Mutating a minibinder against RidA

Our target is the bacterial enamine deaminase RidA.

Target sequence: MTQRHTINPDGLFDSLQYGFSQAMMVEGGRRLLLSGQVGVDENEKTVEGGIGAQTVKALDNIDYLLKQAGGDLSHVVMLRIYIAEAARDDQRPITEALRRAFPSNPPPSSWIIVTGLSLPEWLIEIEAEAVLP

Starting binder sequence: VTEEEVIALLREAASFELTDAERKELRSAAEYFESRAEQTKGKPEKRRRAFEIVEEDARALLRSLRRRAAQ

The predicted pose of the binder on its target:
Amino acid sequence: MTQRHTINPDGLFDSLQYGFSQAMMVEGGRRLLLSGQVGVDENEKTVEGGIGAQTVKALDNIDYLLKQAGGDLSHVVMLRIYIAEAARDDQRPITEALRRAFPSNPPPSSWIIVTGLSLPEWLIEIEAEAVLP
Amino acid sequence: VTEEEVIALLREAASFELTDAERKELRSAAEYFESRAEQTKGKPEKRRRAFEIVEEDARALLRSLRRRAAQ
Repeated sequence: MTQRHTINPDGLFDSLQYGFSQAMMVEGGRRLLLSGQVGVDENEKTVEGGIGAQTVKALDNIDYLLKQAGGDLSHVVMLRIYIAEAARDDQRPITEALRRAFPSNPPPSSWIIVTGLSLPEWLIEIEAEAVLP
Repeated sequence: VTEEEVIALLREAASFELTDAERKELRSAAEYFESRAEQTKGKPEKRRRAFEIVEEDARALLRSLRRRAAQ
């Protein structure tokens, strides 16, 4: 019914070392579009620990939201990652979090440096698209 | 680093008494290793780099486990 597979040709750089695929083919399913998630709890309190902790929390928020729709992180087919200028040189924790969250067949992603996010303490925002059966 | 050395690091981490969070982290690292080992067959440069990444992750986990065990 729903079919998905990643595409990682040898003619492009090895993005899997950074925790993302070059493409993902999707056929069928129900599209779920998520608001961008930041590293805050349910009270909008930003987690301590910098961009690494905020990335993990943002991914946990995505997983939580997917679970409300009957899915989980394995259903993510695309990520758009917005990184505040203040953290542009500290991107390794993002790679580590993606490899842990998506150890095989990771979704494609774009990583964009922005001047800032809606609050100055927010270092990362992650916009996800998912496909559910 | 060799495939055998990575396996040894992952096995050492598995020998600790793990929290649920640590068990999930180890499972993810093992899955990444398995996926990359398959994906990099016949591609020695990419294979070496993929195994170095798992080695780094495994050693970081082991350092954390040893610190917790010492407390």

Nothing here is measured: every structure and every effect on binding is a model's prediction.

We begin with two mutations in the binder, S to M at position 35 and I to E at position 53. S35, in helix 2, rests against the target's S104, and I53, in helix 3, against its Q17 and R99. The variant's predicted engagement fades sharply. The model cannot place it reliably. Extra bulk at 35 or lost hydrophobic packing at 53 could be responsible.

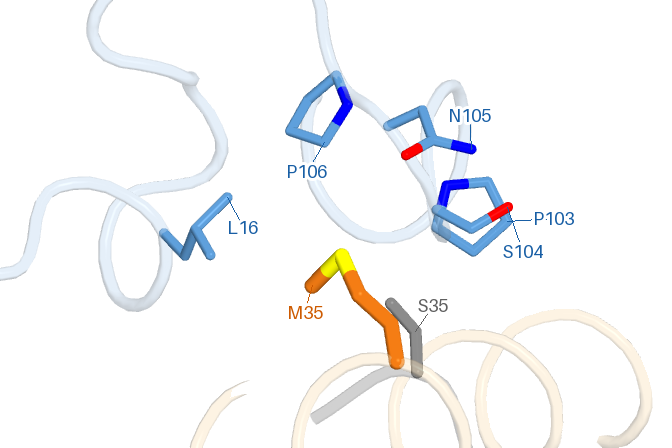
S to M at position 35 near target L16, P103 and S104, with the old side chain gray, the new one orange and target residues blue. In every panel, a dashed line is a polar contact in that particular model; only those that persist from model to model count as bonds in the text.

Next come E to H at position 31 and D to Q at position 57. E31 lies against the target's P103 and S104, hydrogen bonding to the latter, while D57 forms a salt bridge with its R99, close to the like-charged E96. Compared with the incumbent, still our starting design, the pair is predicted to reduce affinity greatly. No dependable pose emerges, and we cannot say which lost acid matters.

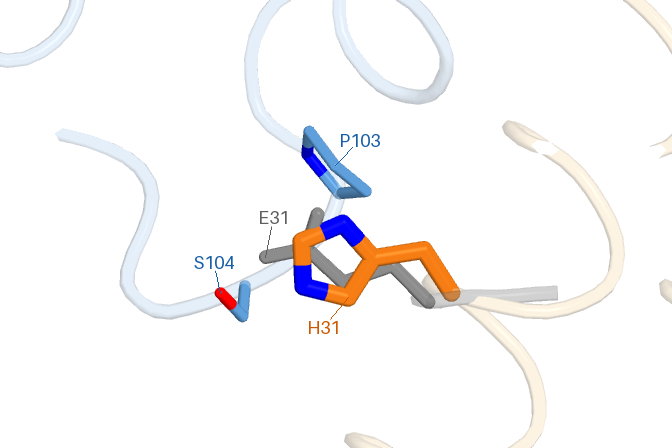
E to H at position 31, beside target P103 and S104.

Now take R to L at position 36, with D to E at position 57. R36 pairs with the target's D14 and leans on its L16; D57 pairs with R99. The computed verdict is a large loss, with no clear placement. Glutamate keeps its predecessor's charge and leucine does not, so suspicion falls on position 36.

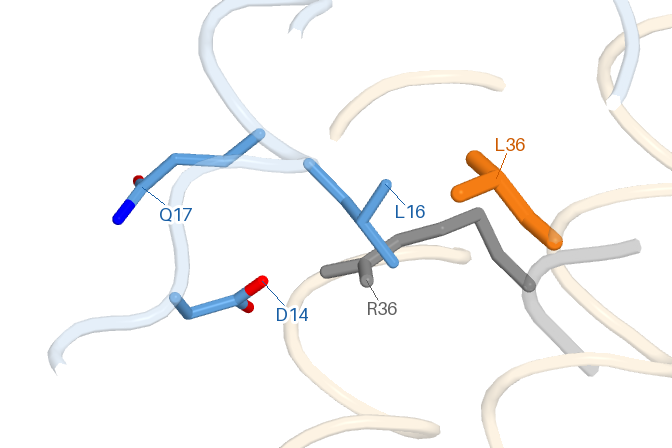
R to L at position 36, near target D14, L16 and Q17.

Consider Y to F at position 32. The tyrosine sits against the target's R99 and P103 and hydrogen bonds to the backbone of L16. This mutation severely impairs predicted binding, leaving the pose uncertain. Only a hydroxyl has gone, which suggests that its backbone bond is an anchor.

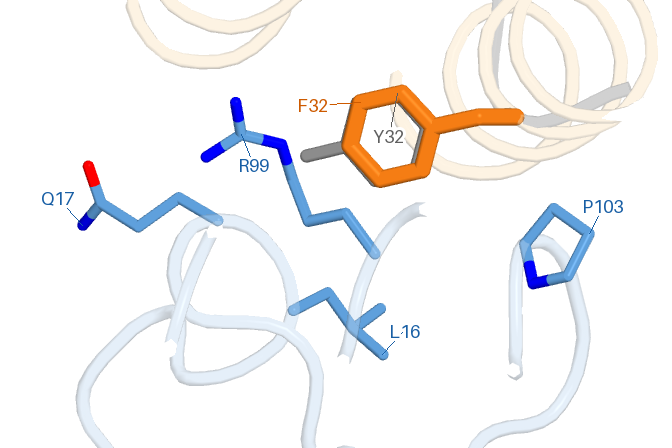
Y to F at position 32, among target L16, R99 and P103.

The next step combines S to Q at position 35 and I to Q at position 53, where the binder touches target S104, and Q17 and R99, respectively. Engagement likely falls away steeply. Again the model finds no convincing arrangement. A small residue at 35, a hydrophobic one at 53, or both may be needed.

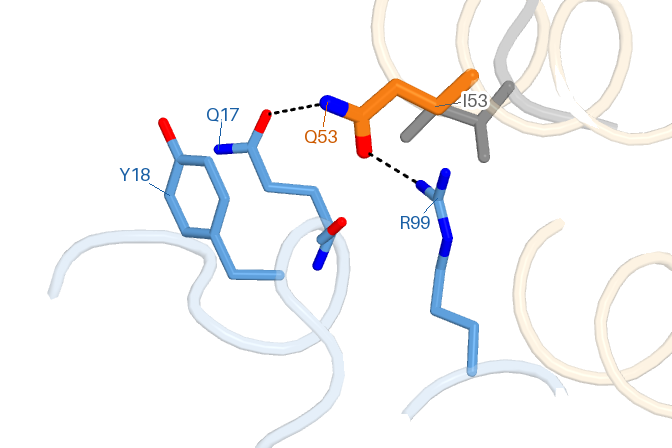
I to Q at position 53, near target Q17, Y18 and R99.

We turn to E to Y at position 31 and R to L at position 36. The glutamate meets target P103 and S104, the arginine D14 and L16. Against the incumbent, affinity is predicted to drop a long way. The pose is unresolved. Losing the salt bridge to D14 is a plausible cause, though the bulky tyrosine could contribute.

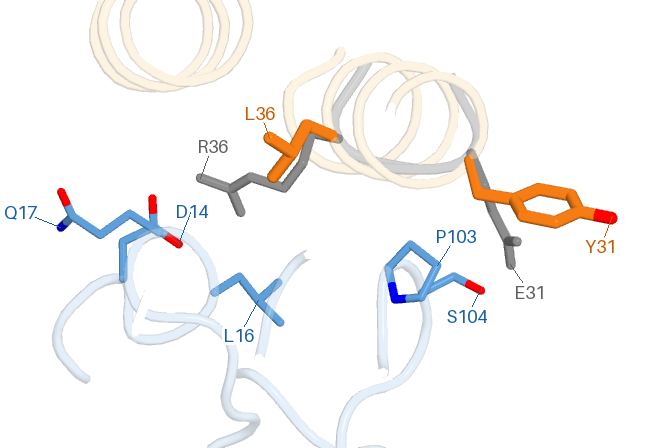
E to Y at position 31 and R to L at position 36, laid onto the earlier design's pose near target D14, L16, P103 and S104.

Here is K to R at position 46, in helix 3. The lysine makes a salt bridge with D10 and touches D14, both in a target loop. The predicted verdict is a gain, and this becomes the incumbent. Arginine still touches D14 but trades the salt bridge for hydrogen bonds to the backbone of D10 and L12. Its broad guanidinium group probably suits those carbonyls better. Elsewhere, binder E56 picks up a salt bridge with target R92, which may help.

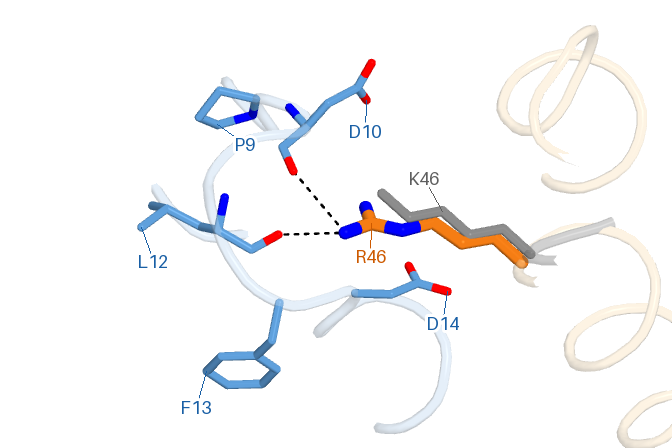
K to R at position 46, beside target D10, L12 and D14.

With R46 in place, we try R to G at position 36, the binder's contact with D14 and L16. In the model, this badly weakens binding. Glycine makes no lasting contact with the target. The missing salt bridge and packing likely explain it, and glycine may also loosen the helix.

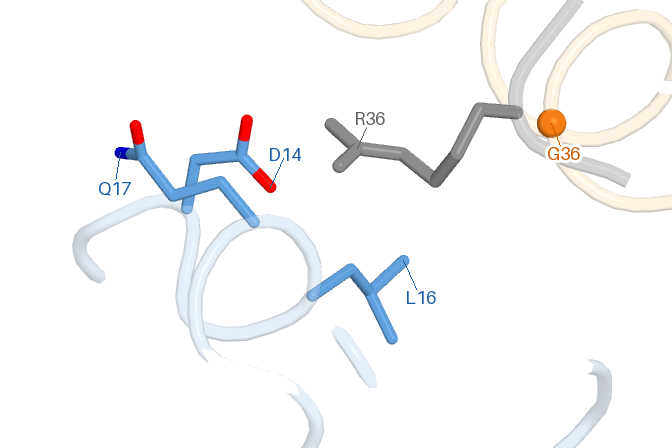
R to G at position 36, near target D14 and L16.

Then comes Q to N at position 39, where the glutamine rests on the target's L16. Engagement likely remains about steady, and we keep the incumbent. The shorter asparagine only grazes L16, so this contact seems to contribute little.

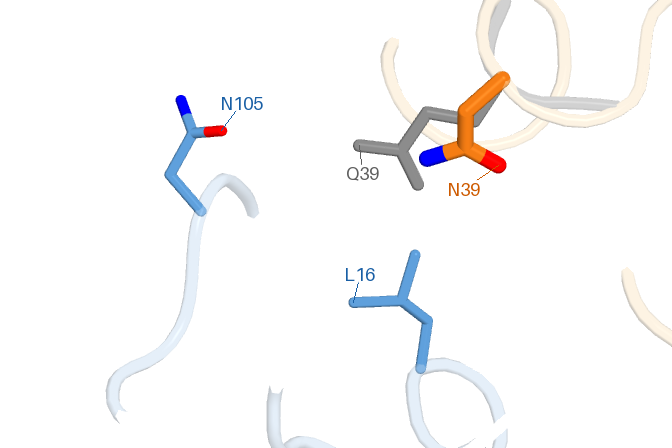
Q to N at position 39, near target L16 and N105.

Our next pair is S to R at position 28 and R to E at position 36. S28 touches target R100 and P103 and hydrogen bonds to the R100 backbone; R36 holds D14 and L16. Predicted affinity lands far below the incumbent's. There is no trustworthy pose, but repulsion is plausible at both sites: arginine beside R100, glutamate beside D14.

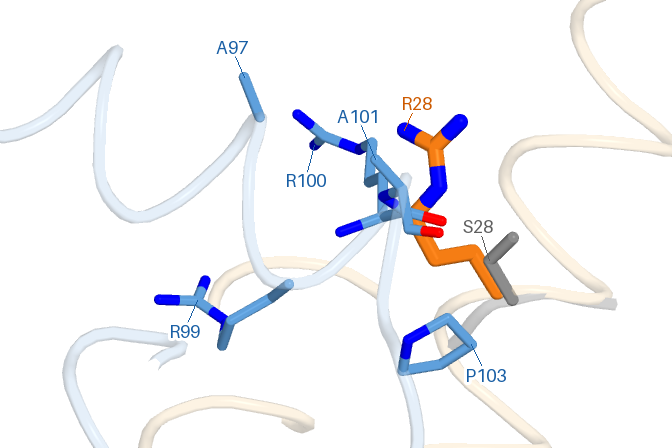
S to R at position 28, laid onto the earlier design's pose near target R99, R100 and P103.

What about R to H at position 36 alone, again in place of the arginine on D14 and L16? The computed verdict is a heavy loss, with the binder's placement unclear. Histidine is shorter and mostly uncharged, so this site probably needs both reach and positive charge.

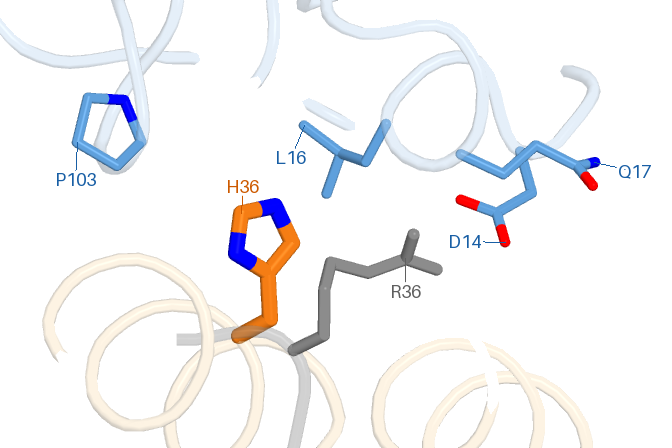
R to H at position 36, near target D14, L16 and Q17.

Now we combine E to I at position 31 with D to E at position 57. E31 contacts target P103 and S104, and D57 pairs with R99. Together they have little effect on predicted binding, and the incumbent stays. Isoleucine keeps the P103 contact but loses S104, while glutamate preserves the salt bridge. Unless the effects cancel, the S104 hydrogen bond is dispensable and either acid serves at 57.

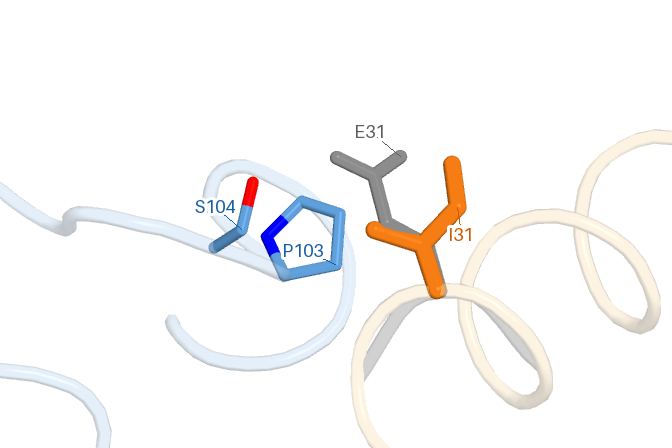
E to I at position 31, beside target P103 and S104.

At the same sites, facing P103, S104 and R99, we try E to Y at position 31 and D to N at position 57. Modelled engagement weakens drastically. Tyrosine rests on P103, as isoleucine did, but asparagine hardly reaches R99. That points to the lost salt bridge, without clearing the tyrosine.

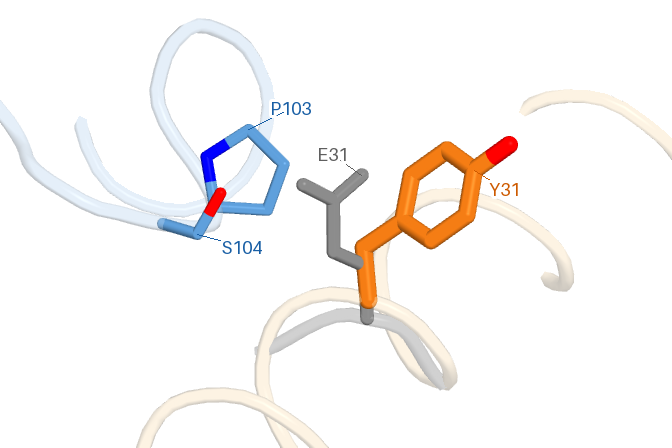
E to Y at position 31, beside target P103 and S104.

This step brings S to A at position 28 and A to I at position 29. S28 bonds to the backbone of target R100 and touches P103; A29 has no consistent contact. The pair is predicted to enhance affinity and becomes the incumbent. The hydrogen bond goes, but both new residues pack against R100. Binder D57 now also touches R100 and forms a salt bridge with it, although binder E25 sits near the like-charged target E96. Nonpolar packing may hold the arginine's long stem in a useful position; we cannot credit either mutation alone.

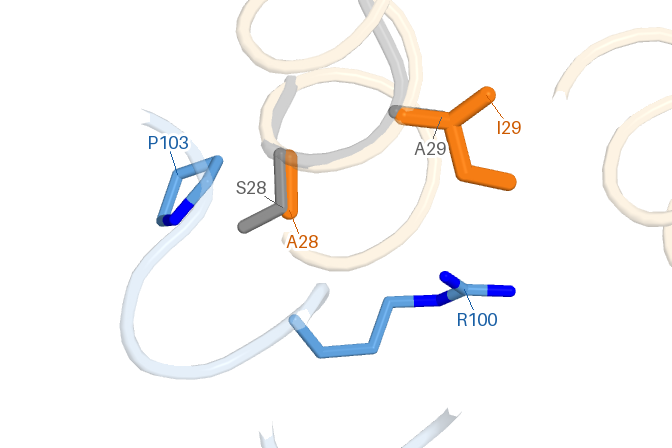
S to A at position 28 and A to I at position 29, near target R100 and P103.

On that background come R to H at position 36 and D to N at position 57. R36 pairs with target D14, and D57 now with both R99 and R100. The predicted verdict is a major loss, without a settled pose. Histidine was already costly alone, and neutralizing position 57 probably adds to the damage.

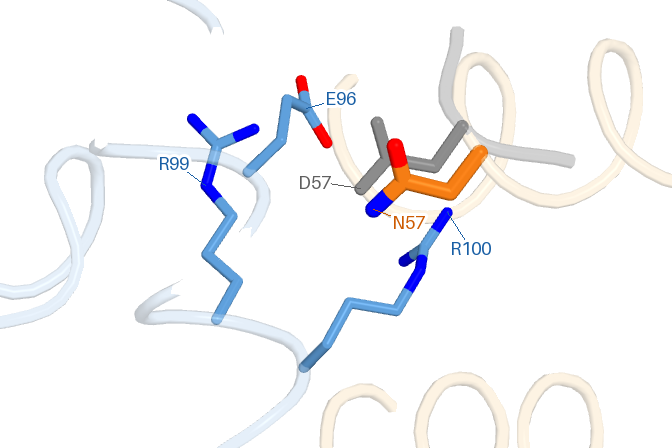
D to N at position 57, near target E96, R99 and R100.

Take E to L at position 25 with Y to H at position 32. E25 forms a salt bridge with target R100, near E96; Y32 bonds to the L16 backbone and lies against R99 and P103. These mutations strongly impair modelled binding. Leucine touches R100 without pairing charges, and binder A28 and I29 lose their hold on it. Histidine keeps the packing but bonds to the backbone of P103 instead of L16. Disruption at either site could explain the result.

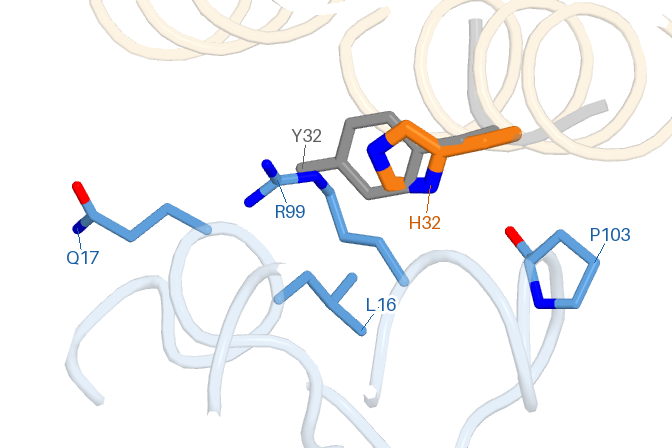
Y to H at position 32, among target L16, R99 and P103.

The best design therefore carries K to R at position 46, S to A at position 28 and A to I at position 29. It is predicted to bind far better than the start, with a confidently modelled interface.

Final binder sequence: VTEEEVIALLREAASFELTDAERKELRAIAEYFESRAEQTKGKPERRRRAFEIVEEDARALLRSLRRRAAQ

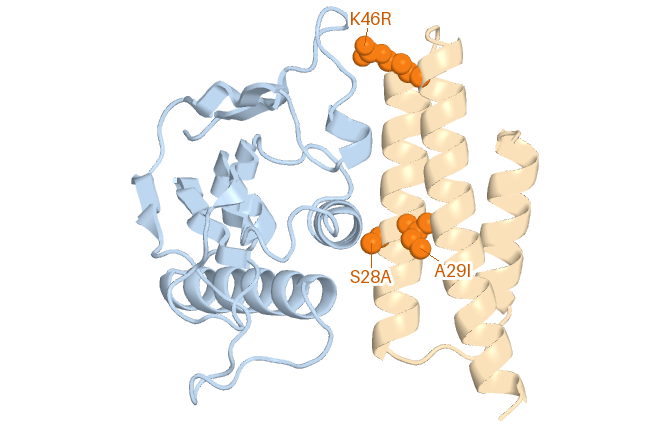
The final complex, with the target pale blue, the binder pale orange and the mutated side chains as orange spheres.

So what does RidA want? The predictions favor tyrosine at binder position 32, bonding to the target's L16 backbone, arginine at 36 for D14 and L16, and arginine at 46 for the backbone of D10 and L12. Around the target's R99 and R100, they favor alanine at 28 with isoleucine at 29, and an acid at 57. Glutamate at 25, serine at 35 and isoleucine at 53 seem worth keeping, though they were changed only in pairs. Positions 31 and 39 look more forgiving, accepting isoleucine and asparagine respectively. The predictions argue against removing the hydroxyl at 32, shortening or neutralizing 36, neutralizing 57, and probably placing like charges against D14 or R100.